Edits to a minibinder against an amidohydrolase-related protein

The target is a bacterial amidohydrolase-related domain-containing protein.

Target sequence: MNCIKIDAHVHLWAKQQGIAGGRPVYSVGNGKSDFGGEIRQMMPPYMDDNRNSAERLIANMDYARVNGAVITQEYIDGNQDIYLLLSKEKYRGRLKICSLYAERDDFRVEGFDGIKICAGRLKNSDLREHMDVFKTADRLGKFVSIDMADGDAQVESMQAVIDECPDLRVAIGHFGMVTTEGWERQIALAKNKNVYIESGGLTWLFHKEFYPYPSAVDAILTARDICGMDKLMWGSDYPRTMTDITYIMAVRFIEETDKLTEAEKQAFLGGNAMRFYGFDFKEPMPFIDNML

Starting binder sequence: DILEKLVEISEKIWIKYEENKKGSPAYYEWFKILKNSDFSIKFKILVVKTAIYNIKDYLKDFPDDEDYKELLELAKEYLEELKEELKK

Backbone model:
Amino acid sequence: MNCIKIDAHVHLWAKQQGIAGGRPVYSVGNGKSDFGGEIRQMMPPYMDDNRNSAERLIANMDYARVNGAVITQEYIDGNQDIYLLLSKEKYRGRLKICSLYAERDDFRVEGFDGIKICAGRLKNSDLREHMDVFKTADRLGKFVSIDMADGDAQVESMQAVIDECPDLRVAIGHFGMVTTEGWERQIALAKNKNVYIESGGLTWLFHKEFYPYPSAVDAILTARDICGMDKLMWGSDYPRTMTDITYIMAVRFIEETDKLTEAEKQAFLGGNAMRFYGFDFKEPMPFIDNML
Amino acid sequence: DILEKLVEISEKIWIKYEENKKGSPAYYEWFKILKNSDFSIKFKILVVKTAIYNIKDYLKDFPDDEDYKELLELAKEYLEELKEELKK
């Protein structure tokens, strides 16, 4: 489609070296990582230097005609703060970056467009006990990207945060973990004025289906009926999604469905994210004429 | 590319480096590359502040790490140098 597109959910790392469940996570080659003795495919095998680089992301985005991306962090990534600052500086205008909220005495906000909260991994799962980070983001005009615990366990405390910070921009990740019971309760939070939903990982969440992922499309229709199409933003969850499909396929299954109108596709692929994140792109990305 | 060099060396410094406890030459090389880069003074200050935050966070968990104590002092010295350059 000839429209501005924004990828609302991307990870980058110079090297994956993080933590999951108190155990180390690190790259072991051919796009694989060791999760405390369990080997998982985290990147395509051709990323054999163990780098999930901004250069590769931008090349994939240009080919798929994606203008901008929002770069998040997760405990499994390891601290990428400096890598994200450098990546944003190199590709100025293309990237917005998040620091990761840790439950320490202070948290890093300077130089970052948003704060990522892995709410399902917090030692204290009651989001009301973390009001300081939400108020700081609100005061500084930064957005929050939040991956909530599975189901509805944190919906009540998230609503309490929203009530305290009604002007805070909040993006709920992974379509509320759409493959778990209670995900629709997370979607319903986007009925609040400044709460949006991003779809990072839909294709790998439904990886048992064949392209074009009819259950992923049905989930978009369900979410639209709950909170409205104007609250839904597309995201890839790059690089993990690339273990199943190419980057352009993660865009194309939305572009090609007959279950959404052209206006709904344009809103989902970029229009809503342009408004939420404050990107200022003027034109769609140019078509790369490699398959006339 | 200067960005790629900084990223490669940052991996050795800012992420866990327990296998590479003798990282002092990498610390000096990293600051040398950043110092000689064409980045704006304001951006260099932002990067060095972020490095100091990360080093302090590491030292909360590993307070006896002599290499990271040296790295912290080097980063603080460079930050003061950059602040003076910003003032002219």

All structures here, and all gains, losses or ties in binding, are computed rather than measured.

Is predicted binding to the target diminished in the binder's Phe43→His + Thr50→Ile mutant?

Result: Yes, greatly, so the starting design remains the template, the best design so far and the basis for the next edit. In the template's third helix, Phe43 rests against target Leu85, Leu86 and Glu89, while Thr50 touches target Asp81, Ile82 and Leu85 and hydrogen-bonds to Arg108. The mutant cannot be placed reliably on the target. Histidine is more polar than phenylalanine and isoleucine lacks a hydroxyl, so either edit could contribute.

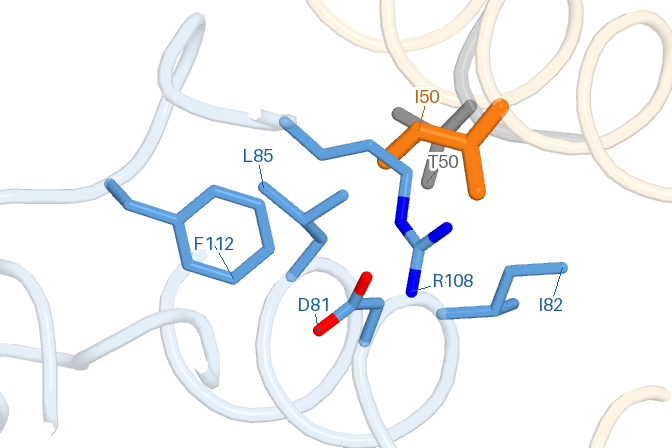
Thr50→Ile, with the old side chain in gray, the new one in orange, and target Asp81, Ile82, Leu85, Arg108 and Phe112 in blue. In every panel, a dashed line is a polar contact in that particular model; the discussion ignores those that don't recur across predictions.

Is Tyr53→Glu predicted to weaken or strengthen the binder's grip on the target?

Result: Neither; the modelled grip is essentially unchanged, and the template stays. Tyr53, in helix 3, lies against target Asp106, Phe107 and Arg108 and hydrogen-bonds to the Asp106 backbone. Glutamate brings a like charge near Asp106 but makes a backbone hydrogen bond with Arg108. That arginine loses binder Thr50 and gains bonds to binder Asn54 and Asp57, so the changes may cancel.

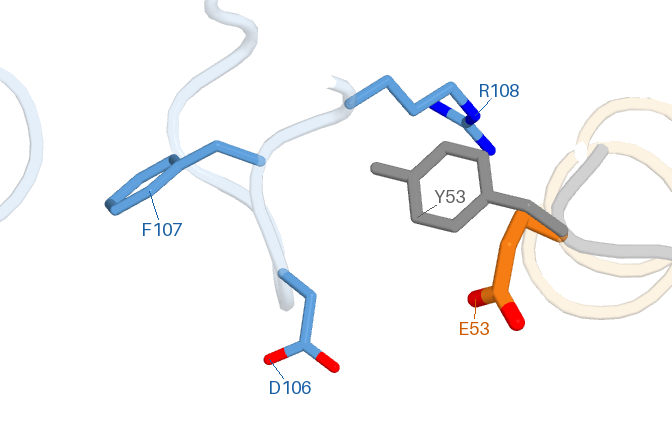
Tyr53→Glu beside target Asp106, Phe107 and Arg108.

Might the Phe43→Lys + Lys49→Met mutant be expected to bind more poorly?

Result: Yes, far poorer binding is expected, and no dependable bound arrangement emerges. The first edit puts a charge where a ring covered target Leu85 and Leu86. The second, also in helix 3, removes the charge that paired with target Glu110. Both are plausible costs, but their shares cannot be separated.

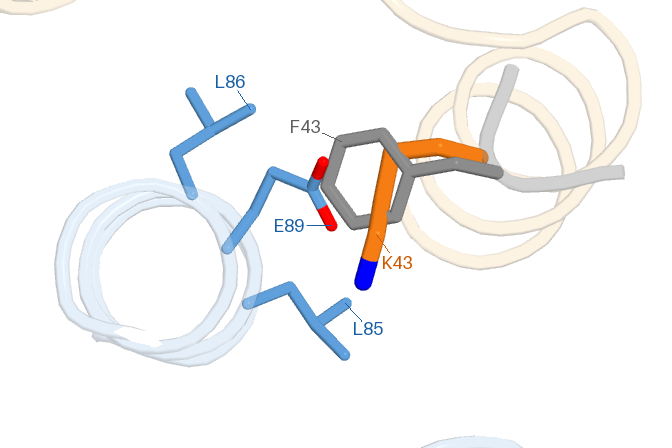
Phe43→Lys beside target Leu85, Leu86 and Glu89.

True or false: Phe43→Tyr would boost the binder's predicted affinity.

Result: False; predicted affinity goes down. Tyrosine keeps the contact with target Glu89 and hydrogen-bonds to the Leu85 backbone, but loses the packing against Leu85 and Leu86. Binder Tyr53 also parts from target Phe107. This lone edit suggests that nonpolar contact with the two leucines is worth more than an added hydrogen bond.

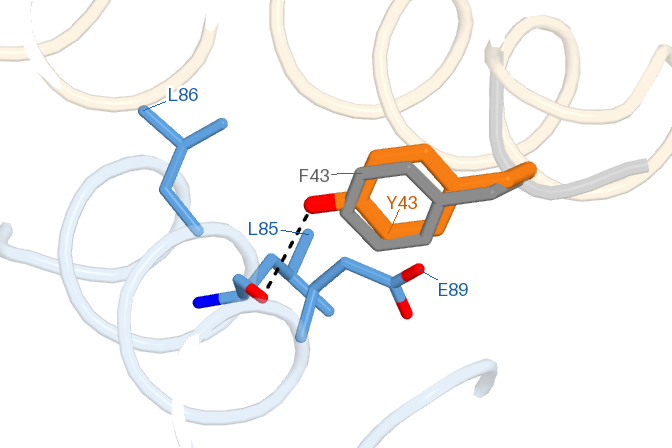
Phe43→Tyr beside target Leu85, Leu86 and Glu89.

Is computed binding diminished in the Leu3→Ser + Phe39→Ile mutant?

Result: Yes, it is predicted to be diminished. Leu3, in helix 1, leans on target Leu86 and Lys90, whereas the small serine only grazes Lys90. Phe39, in a binder loop, meets target Leu86 and Glu89, whereas isoleucine finds no lasting partner. Both edits withdraw packing from Leu86, which may explain the decline.

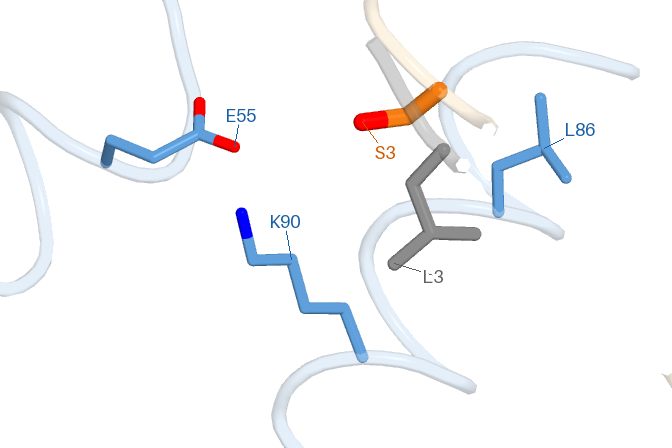
Leu3→Ser with target Glu55, Leu86 and Lys90.

Would you expect Trp14→Val + Phe43→Arg to weaken or strengthen the binder's grip?

Result: It weakens the predicted grip sharply, leaving the mutant's placement too uncertain to assign contacts. Trp14, in helix 1, has no regular contact with the target, though it could matter to the binder's own fold. Arginine at position 43 replaces the ring on target Leu85 and Leu86 with a charged group. That is the likelier cause, but it is not tested alone.

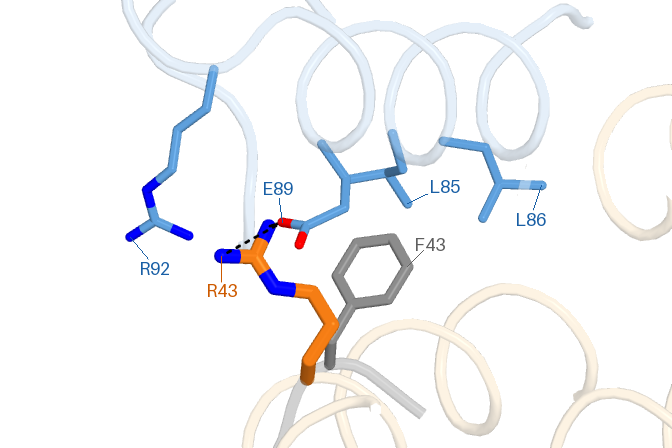
Phe43→Arg with target Leu85, Leu86, Glu89 and Arg92.

Might the Glu4→Leu + Phe43→Lys mutant be expected to bind more poorly?

Result: Yes, much poorer binding is expected. Glu4, in helix 1, forms a salt bridge with target Arg51 while sitting near the like-charged Glu55; leucine engages neither. Lys43 pairs with target Glu89 but leaves Leu85 and Leu86. Binder Asp1 and Leu3 also lose target Lys90, and binder Thr50 loses its hydrogen bond to target Arg108. The new salt bridge apparently cannot repay these losses.

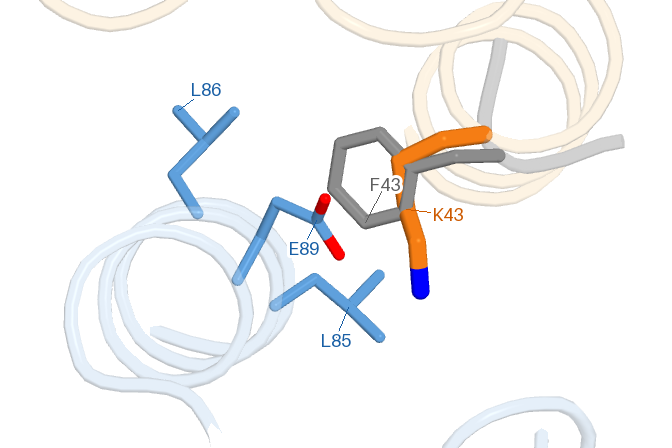
Phe43→Lys with target Leu85, Leu86 and Glu89.

True or false: Ser10→Met would raise the computed affinity.

Result: False; computed affinity stays about level, and the edit is not kept. Ser10, in helix 1, makes no persistent contact, while the longer methionine reaches target Ile82. Binder Trp14 also settles against target Ala14 and Lys15. The contacts do not explain why this extra packing brings no clear benefit.

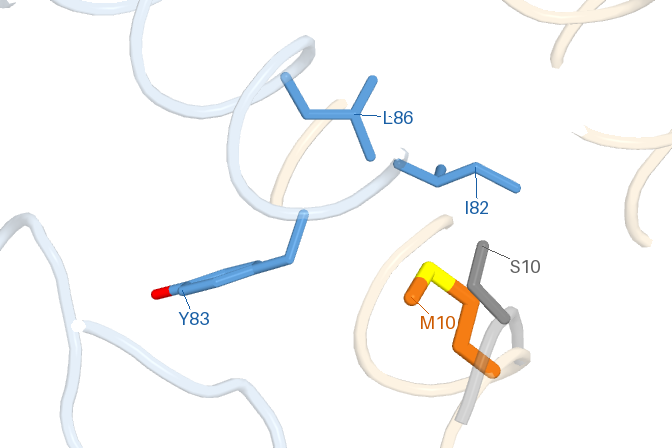
Ser10→Met with target Ile82, Tyr83 and Leu86.

Is predicted binding diminished in the Leu3→Lys + Phe39→His mutant?

Result: No; predicted binding is greatly enhanced, and this mutant becomes the template. Lys3 gives up leucine's contacts with target Leu86 and Lys90, and His39 only brushes Leu86 and Glu89, where phenylalanine was packed. The binder shifts on the target, and its Asp1, Leu6 and Val7 release target Lys90, Leu86 and Tyr83, respectively.

In exchange, binder Glu18 forms a salt bridge with target Lys15, binder Glu29 forms one with target Arg51, and binder Lys21 lies against target Tyr26. The gain seems to come from this new seating, since neither new side chain holds the target firmly. Neither edit can be credited alone.

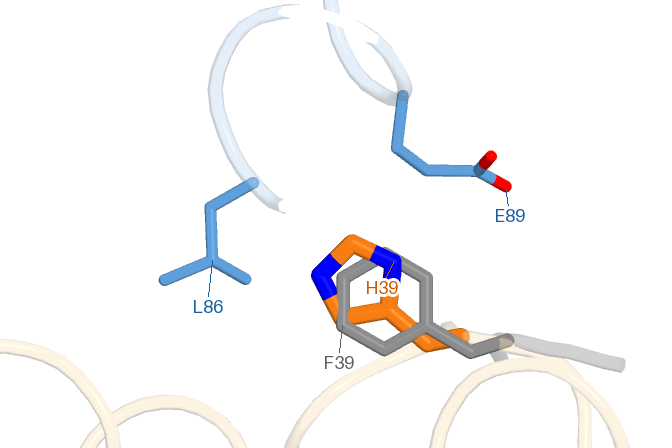
Phe39→His beside target Leu86 and Glu89.

Does Pro25→Thr weaken or strengthen the modelled grip?

Result: It weakens the modelled grip severely. Pro25, in helix 2, lightly touches target Gln17 and Asn79, and threonine keeps neither contact. The binder moves again and loses its new links to target Lys15, Tyr26 and Arg51. Proline restricts the backbone, so it may hold the nearby binder residues Glu18, Lys21 and Glu29 in position.

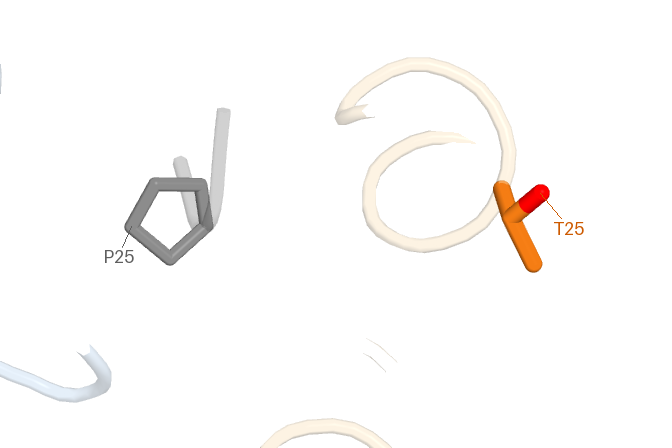
Pro25→Thr, with the old binder laid onto the new pose and no target residue near enough to draw.

Might the Lys60→Glu mutant be expected to bind more poorly?

Result: No; it is expected to bind better, and Glu60 joins Lys3 and His39 in the template. Lys60, in helix 3, makes only glancing contact with target Arg104, another positive residue. Glutamate forms a salt bridge with that arginine, alongside binder Asp57 and Asp61. The better charge match is the likely reason.

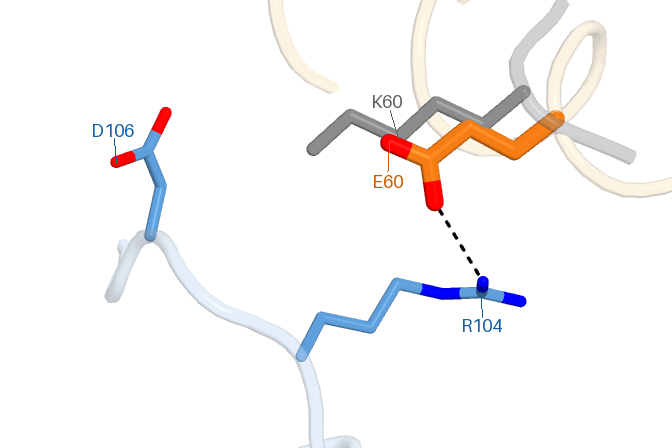
Lys60→Glu beside target Arg104 and Asp106.

True or false: Ile33→Leu + Tyr53→Glu would boost predicted affinity.

Result: False; predicted affinity falls steeply. Ile33, in helix 2, sits against target Leu86, a contact that leucine fails to keep. Glu53 again trades the ring's packing for a backbone hydrogen bond with target Arg108 and a like charge near Asp106. The binder shifts, gaining other contacts with target Leu86, Ala14 and Arg108 but losing those of its Glu18, Lys21 and Pro25 with target Lys15, Tyr26 and Gln17. Tyr53→Glu alone was neutral, but on a different template, so Leu33 cannot take the blame with certainty.

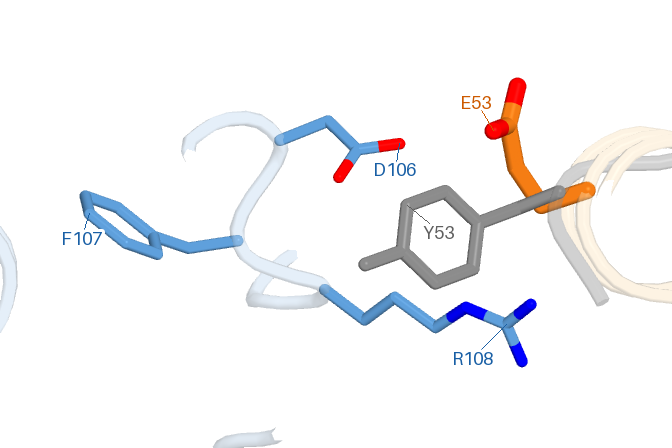
Tyr53→Glu with target Asp106, Phe107 and Arg108.

Is modelled binding diminished in the Glu11→Leu mutant?

Result: Yes, it is predicted to drop. On this template, neither side chain at this helix 1 position stays in contact with the target. Elsewhere, binder Tyr53 gains target Phe107 while binder Pro25 loses target Gln17. These indirect changes do not clearly account for the result.

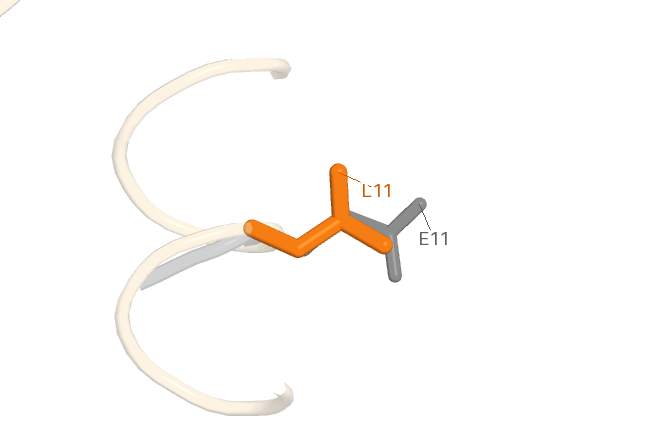
Glu11→Leu, with no target residue close enough to be drawn.

Is Ile33→Thr + Tyr53→Arg predicted to weaken or strengthen the grip?

Result: Neither; the predicted grip is much the same, and the template is retained. Thr33 loses the contact with target Leu86. Arg53 gives up tyrosine's hydrogen bond to target Asp106 and its packing on Arg108, but forms salt bridges with Asp106 and Glu110. Target Arg108 exchanges packing with binder Thr50 for bonds to binder Asn54 and Asp57, and binder Lys21 reaches target Pro24. The added charge pairs may offset the lost packing.

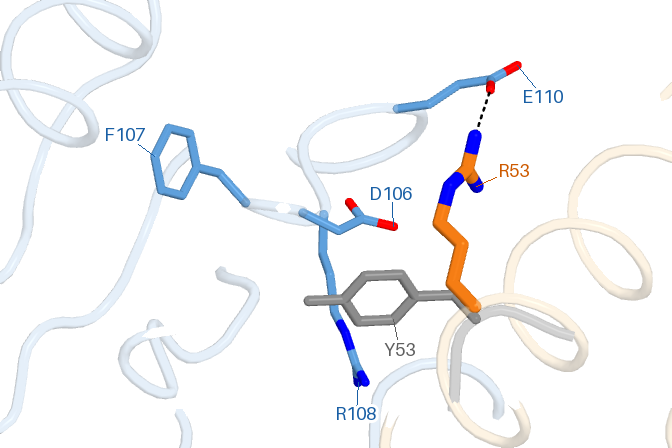
Tyr53→Arg with target Asp106, Phe107, Arg108 and Glu110.

Might the Lys3→Ile mutant be expected to bind more poorly?

Result: Yes, poorer binding is expected. Neither lysine nor isoleucine at this helix 1 position maintains contact with the target, so the contacts offer no explanation. A charged side chain may simply suit the spot better now that it lies outside the interface.

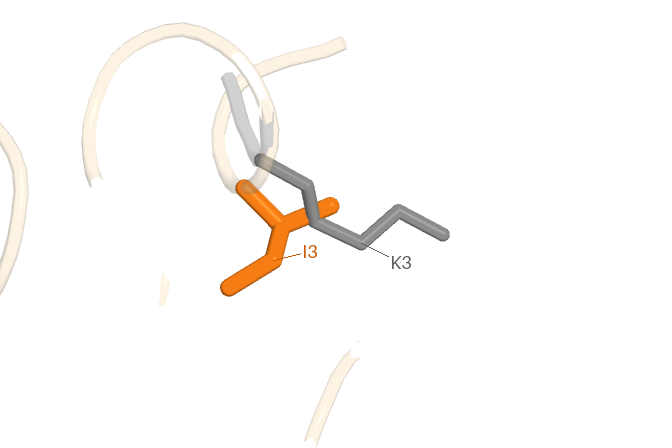
Lys3→Ile, with no target residue near enough to appear.

True or false: Glu18→Tyr + Ala51→Ile would increase computed affinity.

Result: False; computed affinity drops a long way. Tyr18, in helix 1, forfeits the salt bridge to target Lys15 and merely skims Gln17, which loses its contact with binder Pro25. In helix 3, Ile51 presses on target Ile82, which alanine scarcely reaches. The missing salt bridge is a plausible cause, though extra bulk at position 51 may also hurt.

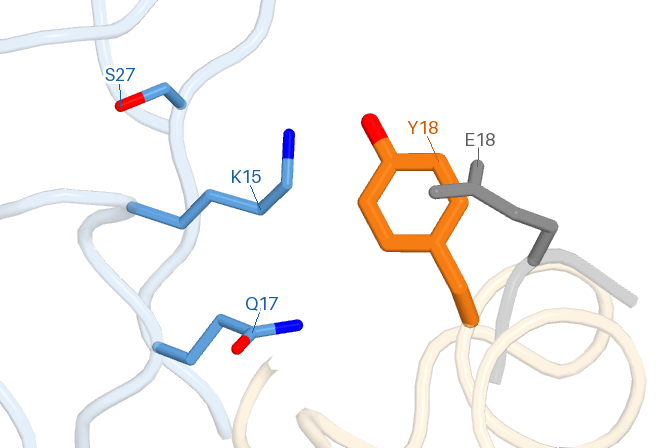
Glu18→Tyr with target Lys15, Gln17 and Ser27.

Is predicted binding diminished in the Ala51→Gln + Glu60→Pro mutant?

Result: Yes, it is predicted to be weaker. Gln51 makes fuller contact with target Ile82 than alanine does, but binder Trp30 loses target Ala14, Tyr83 and Leu86. Pro60 removes a salt bridge to target Arg104 and may disturb helix 3, since proline cannot donate a backbone hydrogen bond. Either edit could be responsible.

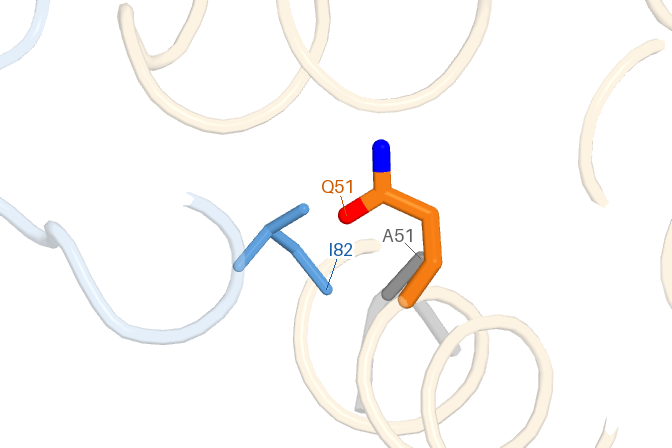
Ala51→Gln beside target Ile82.

The best design overall carries Leu3→Lys + Phe39→His + Lys60→Glu. It is predicted to bind far better than the starting design, and its interface is modelled with confidence.

Final binder sequence: DIKEKLVEISEKIWIKYEENKKGSPAYYEWFKILKNSDHSIKFKILVVKTAIYNIKDYLEDFPDDEDYKELLELAKEYLEELKEELKK

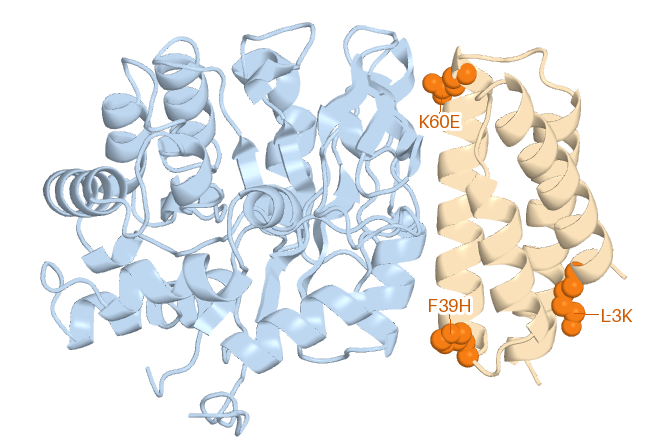
The whole final complex, with the target in pale blue, the binder in pale orange and the side chains that differ from the start as orange spheres.

The predictions favor a binder that covers target Ile82, Leu85 and Leu86 with largely nonpolar side chains, supplied here by Trp30, Ile33, Phe43, Leu46, Val47 and Thr50. The evidence is clearest for phenylalanine at binder position 43: even tyrosine does worse, and every paired mutant with histidine, lysine or arginine there does far worse.

Around that patch, they favor complementary charges: binder Glu18 for target Lys15, Glu29 for target Arg51, Lys49 for target Glu110, and Asp57, Glu60 and Asp61 for target Arg104. Binder Ser24, Thr50 and Asn54 add hydrogen bonds. Position 53 is more tolerant, with glutamate and arginine each appearing in a mutant that holds level.

The predictions also favor keeping binder Lys3 with His39, along with Glu11 and Pro25, although these touch the target little or not at all. They argue against the nonpolar replacements Ile3 and Leu11 and, more tentatively, against enlarging Ala51, which is tried only in pairs. Changes that break the link between binder Glu18 and target Lys15 look especially risky, since every mutant that loses it is predicted to bind far more weakly.